# Designing a minibinder for a winged helix-turn-helix regulator

The target is a winged helix-turn-helix transcriptional regulator from Chloroflexota, possibly a single domain of it.

Target sequence: MPTGDETSPSPTQVEVISDLLHQITWGIRLDQLGTWSKALRGMAQLDLHILKLIAERPDIILKEICSELHIPNSTLTSAINRLEERGLLNRVISRRDRRSYGLALTTKGWEIKAEHDRVDQMIATKVIQALEGDEEVATLTTLLSKIVQHFE

Starting binder: SEEDERNRRLLGKIISPLYKEFYNWRLDGVLTEGEYEEYTSPLFTRYEELVNSDEPVTEEEVKEFSAAYKKAVAEVEEIKRRR

Here is the predicted structure of the unmutated complex.
């Protein structure tokens, strides 16, 4: 029986949630988006997040990418090299930081970003289709939003 | 400048749907490869000119780019109705 704090997790609740998180990750292959699209094969999640940030904020500087993704400079530099080798982005002159470079997506980079968006929508649609009506979707959205804000 | 950074972000908000919508139209067969390139290449070229220029991006340039994008979308919507 709970002691008096109804928000305290029980061992059974922890176990159930842990199993569900694992099953969701594996079941929709959030760890391997190449199973959803051949165009995304071999793309690390970090690589896709970097492309997304550049697409959404064309003036973004490297310091901001490191801050947003919680990665060190060396990790970002390695990812940029990899993405440049694949022809997905180029180094350009930064207008905001004269001592560093900026980043610009190539046409191929924009197409990878578009494919990533398409896959994201497919996954979200599949999640919604597992639910029964707008009320369940609204409830899930509310609960997920609370969880996401807690991790921020 | 703050205005320049804001305008560059607005351009990004315009170009991102271009690749989402036109890319999907090509994938779905609404547009041929040639039509996809004819619509997207001028818009991407202009986007690159604006974001890589030494000059600040002006509000007028953003409005002109937005209008060019909307015109392209309207033309594709007409193609869809004819096919």
């Amino acid at each position: 029986m709970p002691t008096g704090d109804e928000t305290s997790p029980s061992p059974t609740q922890v176990e159930v949630i842990s199993d569900l998180l694992h099953q969701i990750t594996w079941g929709i292959r959030l760890d391997q988006l190449g199973t959803w699209s051949k165009a995304l094969r071999g793309m690390a999640q970090l690589d896709l997040h970097i492309l997304k940030l550049i697409a959404e904020r064309p003036d973004i500087i490297l310091k901001e990418i490191c801050s947003e993704l919680h990665i060190p400079n060396s990790t970002l530099t390695s990812a940029i090299n990899r993405l440049e080798e694949r022809g997905l982005l180029n180094r350009v002159i930064s207008r905001r930081d004269r001592r560093s470079y900026g980043l610009a997506l190539t046409t191929k980079g924009w197409e990878i970003k578009a494919e990533h968006d398409r896959v994201d929508q497919m996954i979200a649609t599949k999640v919604i289709q597992a639910l029964e009506g707008d009320e369940e979707v609204a409830t899930l959205t509310t609960l997920l939003s609370k969880i996401v804000q807690h991790f921020e | 400048s703050e205005e320049d950074e804001r305008n560059r972000r607005l351009l990004g908000k315009i170009i991102s749907p271009l690749y989402k919508e036109f890319y999907n139209w090509r994938l779905d067969g609404v547009l041929t490869e040639g039509e996809y390139e004819e619509y997207t290449s001028p818009l991407f070229t202009r986007y690159e000119e604006l974001v890589n220029s030494d000059e600040p991006v002006t509000e007028e340039e953003v409005k002109e780019f937005s209008a060019a994008y909307k015109k392209a979308v309207a033309e594709v919507e007409e193609i869809k109705r004819r096919r």

None of these binders has been made or tested, and every structure and binding effect is a computed prediction.

## Target Glu111 and the loops at Asp59 and Arg95

Is p.Arg26Met predicted to leave binding intact?

Result: No, it is predicted to impair binding. Arg26, in the binder's first helix, forms a salt bridge with target Glu111. Methionine is long and flexible too, but it has no charge to offer a carboxylate, a likely reason why this mutant cannot be placed reliably on the target. The starting design remains the running best.

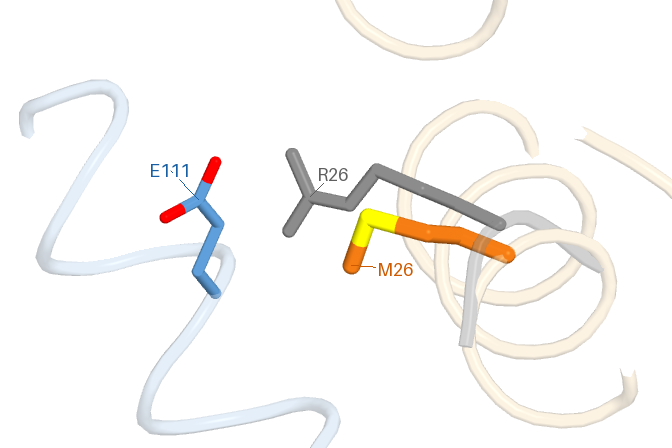
Binder p.Arg26Met beside target Glu111, with the old side chain gray, the new one orange and target residues blue, as in all the close-ups. Each close-up shows one of several predicted models, with close polar atoms joined by dashes; the text counts only contacts that most of the models share.

Would p.Glu5Ser with p.Phe44Leu be a predicted gain or loss for binding?

Result: Neither, by prediction. In the first helix, Ser5 gives up the glutamate's salt bridge to target Arg96, but replaces a like-charge approach to target Asp59 with a hydrogen bond. In the second, Leu44 keeps target Trp110 as a partner and trades Thr106 for Thr107. Binder Arg8 also shifts from target Arg95 to Asp59, and binder Tyr47 reaches target Pro58. Gains and losses may cancel, and neither change is kept.

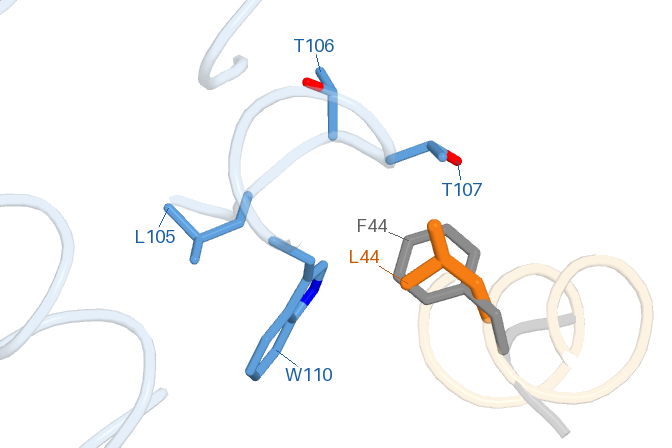
Binder p.Phe44Leu with target Leu105, Thr106, Thr107 and Trp110.

Do p.Arg9His and p.Val51Glu together impair predicted binding?

Result: Yes, modelled binding is impaired, and both are dropped. Binder Arg9 forms a salt bridge with target Asp59, while Val51, late in the second helix, only grazes target Arg95. Histidine is shorter than arginine and mostly neutral, and glutamate puts a charge where a hydrocarbon sat. With no trustworthy model of the complex, either could be responsible.

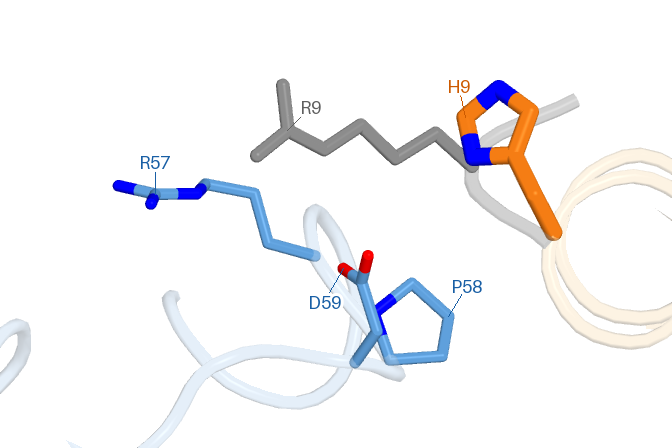
Binder p.Arg9His with target Arg57, Pro58 and Asp59.

Might the p.Asn52Asp mutant be expected to bind more poorly?

Result: Yes, far poorer binding is expected, and the change is discarded. Binder Asn52, at the end of the second helix, is linked to target Arg95 by a backbone hydrogen bond. A negative charge near arginine sounds attractive, yet the mutant finds no convincing position on the target. The contacts do not explain this, although binder Asp54 already pairs with Arg95 and another acid may be unwelcome so close by.

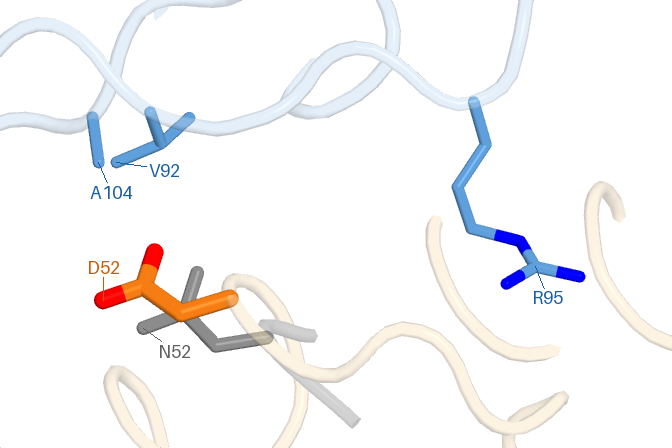
Binder p.Asn52Asp with target Val92, Arg95 and Ala104.

Is the p.Val51Met mutant a stronger predicted binder than the running best?

Result: Yes, it is predicted to be stronger. Binder Val51 brushes target Arg95, and the longer methionine also reaches lightly to target Pro58. A flexible, nonpolar side chain suits a proline ring, and methionine is more comfortable in a helix than branched valine. Either could help, though contacts this faint settle little. This mutant becomes the running best.

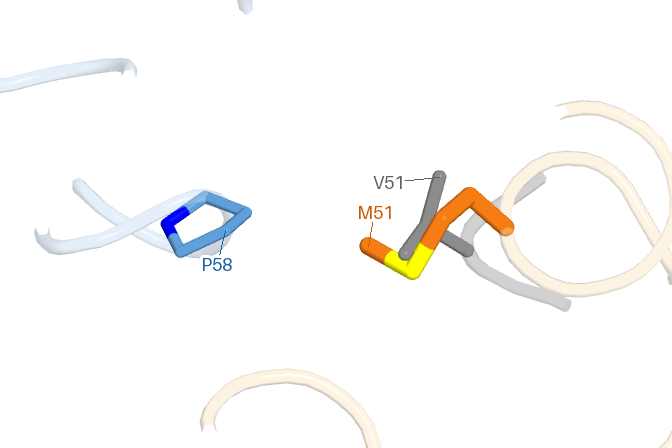
Binder p.Val51Met beside target Pro58.

Which better describes the predicted behaviour of p.Arg9Lys: stronger binding than the running best, or weaker?

Result: Weaker, by prediction, so Arg9 stays. Lysine keeps the positive charge, but the salt bridge from the binder to target Asp59 fades to a marginal contact. Arginine's longer reach and broad guanidinium group probably matter here as well as its charge.

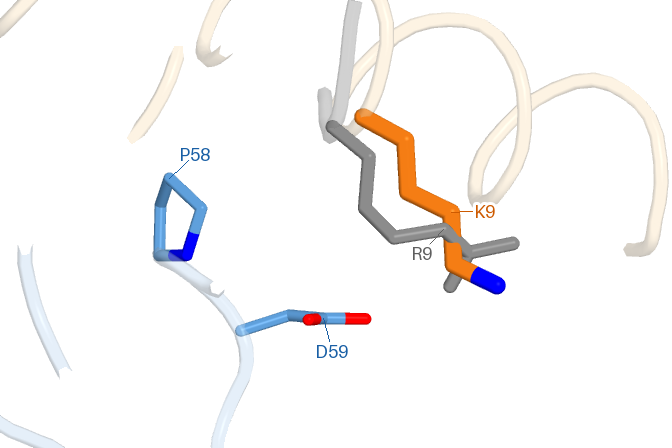
Binder p.Arg9Lys with target Pro58 and Asp59.

Does p.Arg8Lys leave modelled binding intact?

Result: No, it is predicted to impair binding severely and is rejected. Binder Arg8 rests against target Arg95 despite their like charges. Flat guanidinium groups can stack on one another, whereas lysine's compact charged tip cannot, which may leave mostly repulsion. That is an inference, since the mutant yields no dependable bound structure.

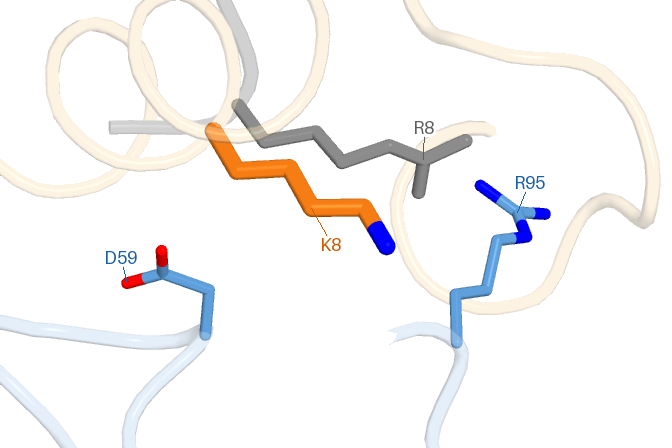
Binder p.Arg8Lys with target Asp59 and Arg95.

With Met51 now beside it, would p.Asn52Asp be a predicted gain or loss?

Result: A large predicted loss again, so Asn52 is retained. In the running best this binder residue makes only glancing contact with target Arg95, yet aspartate once more leaves the binder's placement uncertain. The two side chains have nearly the same shape, which points to the added charge or the missing amide group.

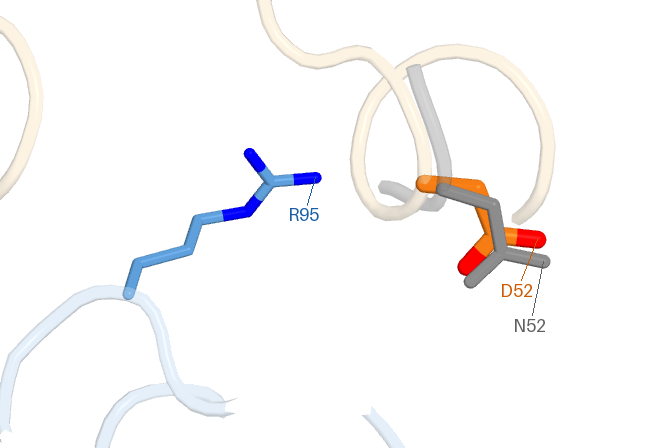
Binder p.Asn52Asp beside target Arg95.

## The surface around target Trp110

Does p.Ser16Tyr impair predicted binding to the target?

Result: Yes, binding is predicted to suffer, and serine stays. Ser16, in the binder's first helix, lies at the fringe of target Trp110 and Lys113. Tyrosine packs against both and hydrogen bonds to Lys113, so contacts alone would suggest the opposite outcome. The large ring may carry a cost in crowding or strain.

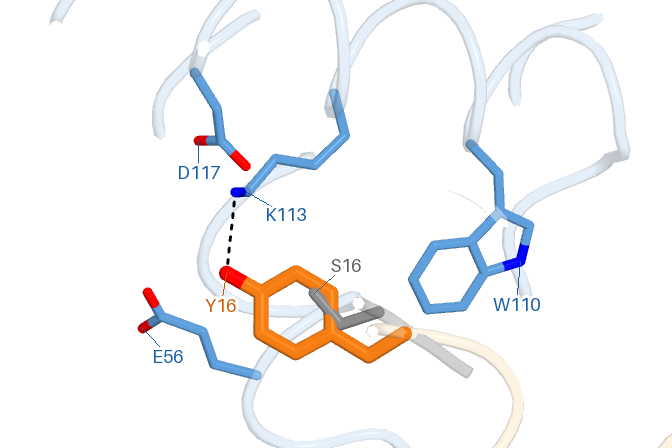
Binder p.Ser16Tyr with target Glu56, Trp110, Lys113 and Asp117.

Might a mutant with p.Tyr36Arg and p.Tyr47Ile be expected to bind more poorly?

Result: Yes, much poorer binding is expected, with no clear docking position. Both tyrosines are in the binder's second helix: Tyr36 hydrogen bonds to target Glu111, and Tyr47 lightly contacts target Pro58 and Trp110. Arginine could in principle pair with Glu111, but it might also repel binder Arg26, which already does so. Isoleucine loses the flat ring beside Trp110. Their effects cannot be separated, and both are dropped.

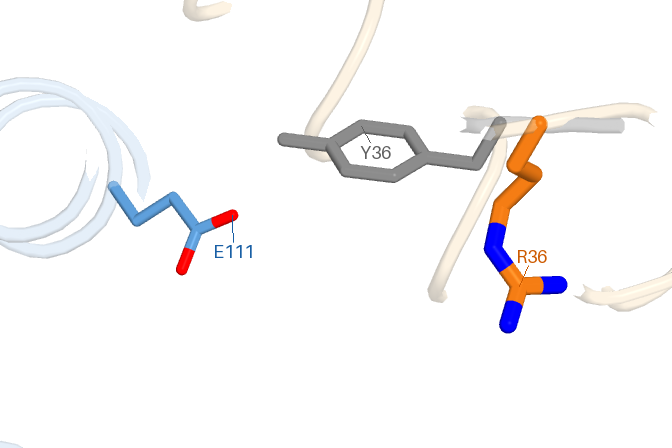
Binder p.Tyr36Arg beside target Glu111, with the mutant overlaid on the earlier design's pose.

Is the p.Phe44Trp mutant predicted to bind more strongly than the running best?

Result: No, its predicted binding is weaker. Binder Phe44 lies against target Thr106, Thr107 and Trp110, and tryptophan meets the same residues. The bigger ring gains no new partner and may fit the space less well, though the contacts show no clear cause. Phe44 is kept.

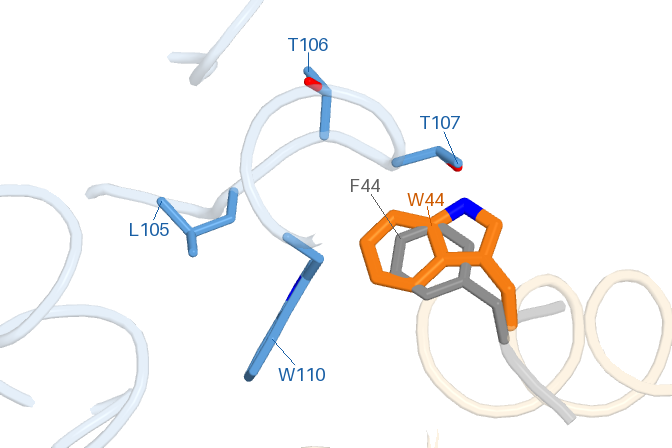
Binder p.Phe44Trp with target Leu105, Thr106, Thr107 and Trp110.

Is a mutant with p.Arg26Gln and p.Phe44Leu better described as a stronger or a weaker predicted binder?

Result: A much weaker one, by prediction, and no reliable complex emerges. Neutral glutamine cannot reproduce the salt bridge from binder Arg26 to target Glu111, and leucine offers target Trp110 less surface than phenylalanine. Suspicion falls on Gln26, since Met26 also fared badly and Leu44 was tolerated alongside Ser5, but this pair cannot prove it. Neither change is kept.

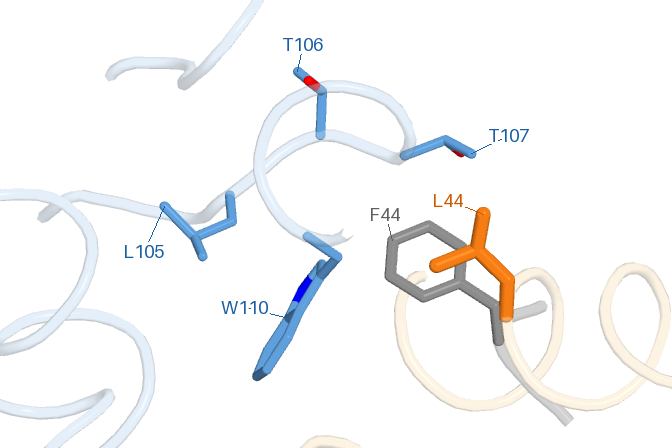
Binder p.Phe44Leu, one of this mutant's changes, with target Leu105, Thr106, Thr107 and Trp110.

Is binding predicted to stay intact with p.Ile15Leu?

Result: Yes, and it is predicted to improve. Position 15, in the binder's first helix, presses on target Trp110 before and after, and binder Arg9 now also packs against target Asp59. Leucine branches farther from the backbone than isoleucine, which favors a helix and may let it settle better on the indole ring. Leu15 joins Met51 in the running best.

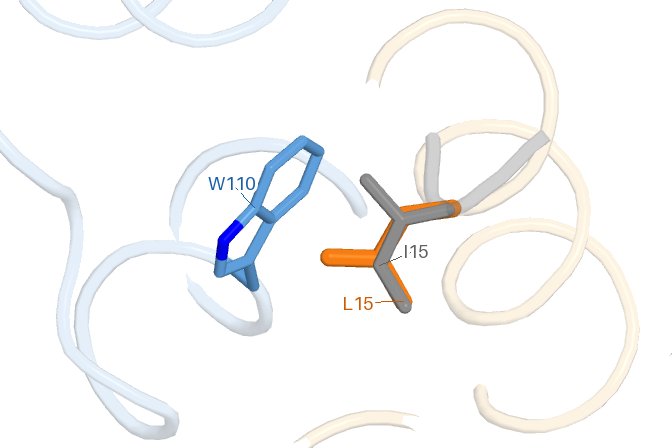
Binder p.Ile15Leu against target Trp110.

## From target Arg118 to Thr106 and Thr107

Would p.Leu27Val with p.Glu60Lys be a gain or a loss for modelled binding?

Result: Neither; predicted binding is about the same. Valine, though shorter than leucine, still leans on target Arg118 from the binder's first helix. Binder position 60, in the third helix, has no lasting contact with the target under either charge. Both sites appear tolerant, at least in combination, and the running best is unchanged.

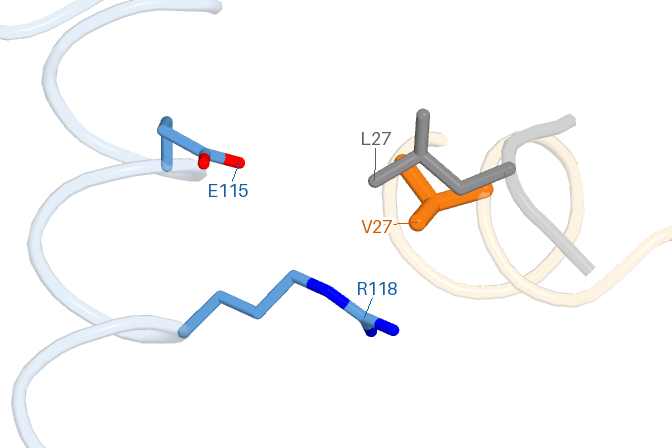
Binder p.Leu27Val with target Glu115 and Arg118.

Is p.Tyr47His expected to impair binding?

Result: Yes, a large loss is predicted, and tyrosine stays. In the running best, binder Tyr47 sits against target Trp110. Histidine is aromatic but smaller and more polar, and the mutant's position on the target becomes uncertain. A broad ring seems to be needed, which would also fit the earlier mutant containing Ile47.

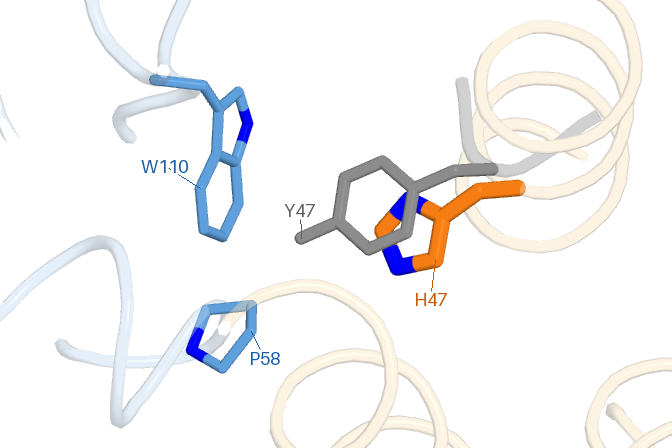
Binder p.Tyr47His with target Pro58 and Trp110.

Might the p.Phe44Met mutant be expected to bind the target less well?

Result: Yes, poorer binding is expected, so the change is set aside. Binder Met44 still packs on target Trp110 but no longer on Thr106 or Thr107. In this setting, a slender chain seems to cover the patch less well than a ring.

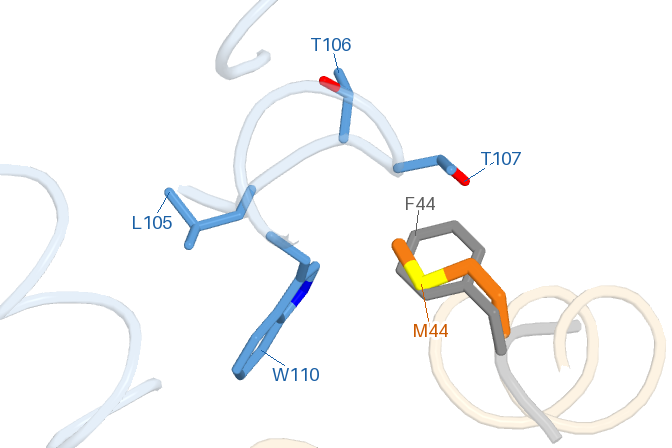
Binder p.Phe44Met with target Leu105, Thr106, Thr107 and Trp110.

Is the p.Phe44Tyr mutant a stronger binder than the running best, as modelled?

Result: No, it is modelled as weaker, and Phe44 stays. Tyrosine preserves the binder's packing on target Thr106, Thr107 and Trp110 and adds a hydrogen bond to the backbone of target Leu105. That bond may not repay the cost of taking the hydroxyl out of water or making room for it.

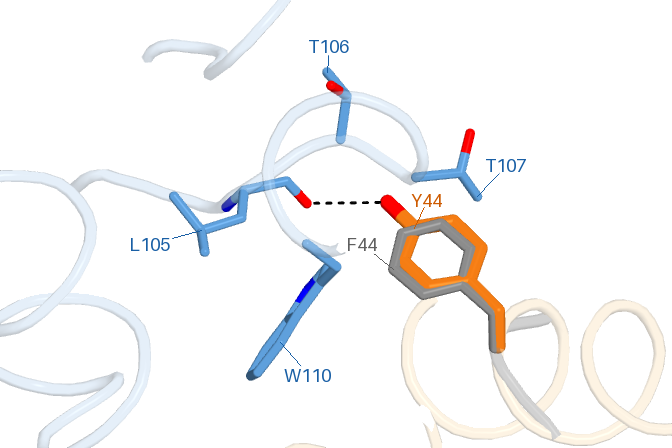
Binder p.Phe44Tyr with target Leu105, Thr106, Thr107 and Trp110.

Which better describes the prediction for p.Pro17Ala with p.Tyr19Phe: a stronger binder than the running best, or a weaker one?

Result: A stronger predicted binder, and both changes enter the running best. Without its hydroxyl, binder residue 19 keeps its packing on target Trp110 and Glu111 and extends it to Thr107. Binder residue 17 has no sustained target contact either way, but alanine restores a backbone hydrogen-bond donor that proline lacks, which may steady the first helix. Binder Arg9 loses its extra packing on target Asp59. Neither change appears alone, so the credit cannot be assigned.

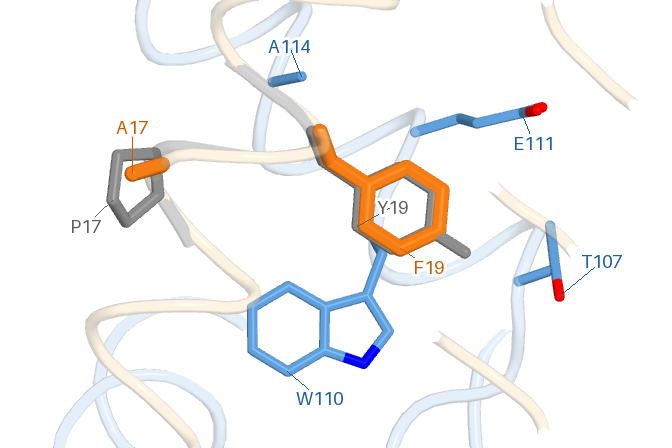
Binder p.Tyr19Phe and p.Pro17Ala with target Thr107, Trp110, Glu111 and Ala114.

Do p.Tyr39Phe and p.Phe44Met together leave predicted binding intact?

Result: Yes, it is essentially untouched in the prediction, and the running best stands. Binder position 39, in the second helix, does not engage the target steadily with either ring. Binder Met44 loses target Thr107 but this time holds Thr106 along with Trp110. Methionine was a setback earlier, so its effect seems to depend on context, perhaps on Phe39 or on Phe19 now covering Thr107.

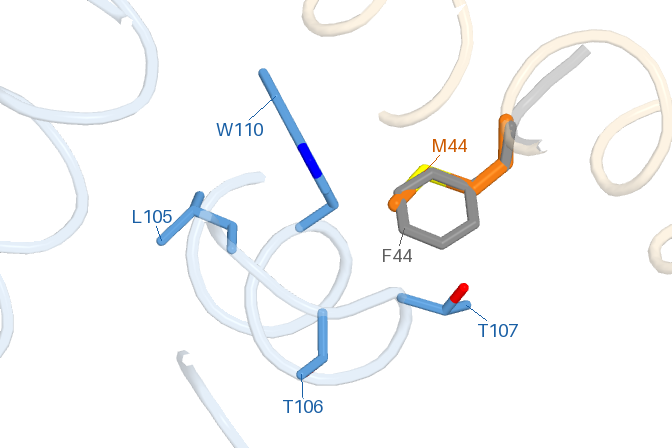
Binder p.Phe44Met, paired here with p.Tyr39Phe, beside target Leu105, Thr106, Thr107 and Trp110.

## What the target asks of a binder

The best design overall carries p.Ile15Leu, p.Pro17Ala, p.Tyr19Phe and p.Val51Met. It is predicted to bind far better than the starting design, with a confidently modelled interface.

Final binder: SEEDERNRRLLGKILSALFKEFYNWRLDGVLTEGEYEEYTSPLFTRYEELMNSDEPVTEEEVKEFSAAYKKAVAEVEEIKRRR

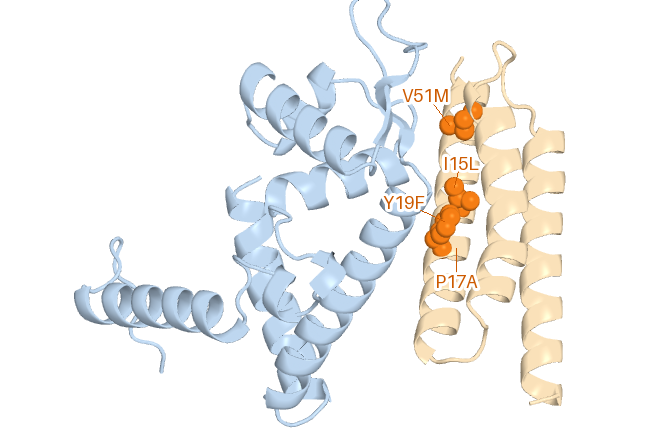
The whole final complex, with the target pale blue, the binder pale orange and the side chains that differ from the start as orange spheres.

The predictions favor a largely nonpolar cluster around target Trp110, built from binder Leu15, Phe19, Phe44 and Tyr47. Phe19 came in together with the helix-friendly Ala17. Position 47 appears to need its broad ring. At 44, phenylalanine is the dependable choice: tryptophan and tyrosine do worse, while leucine and methionine hold level only in certain combinations. Nearby, small Ser16 is preferred to tyrosine and hydrogen bonds to target Lys113 in the final model.

Around this cluster, the predictions favor arginine at binder position 26 for target Glu111, at 9 for Asp59 and at 8 against Arg95. Binder Tyr36 and Tyr23 hydrogen bond to target Glu111 and Glu115 respectively, though neither was changed on its own. At the edges, binder Met51 packs on target Pro58, Leu27 meets Arg118, and Ser53 and Asp54 make backbone hydrogen bonds with Arg95.

The predictions argue against neutralizing binder position 26, substituting lysine at 8 or 9, placing aspartate at 52 or histidine at 47, and enlarging 16 or 44 merely to add contacts.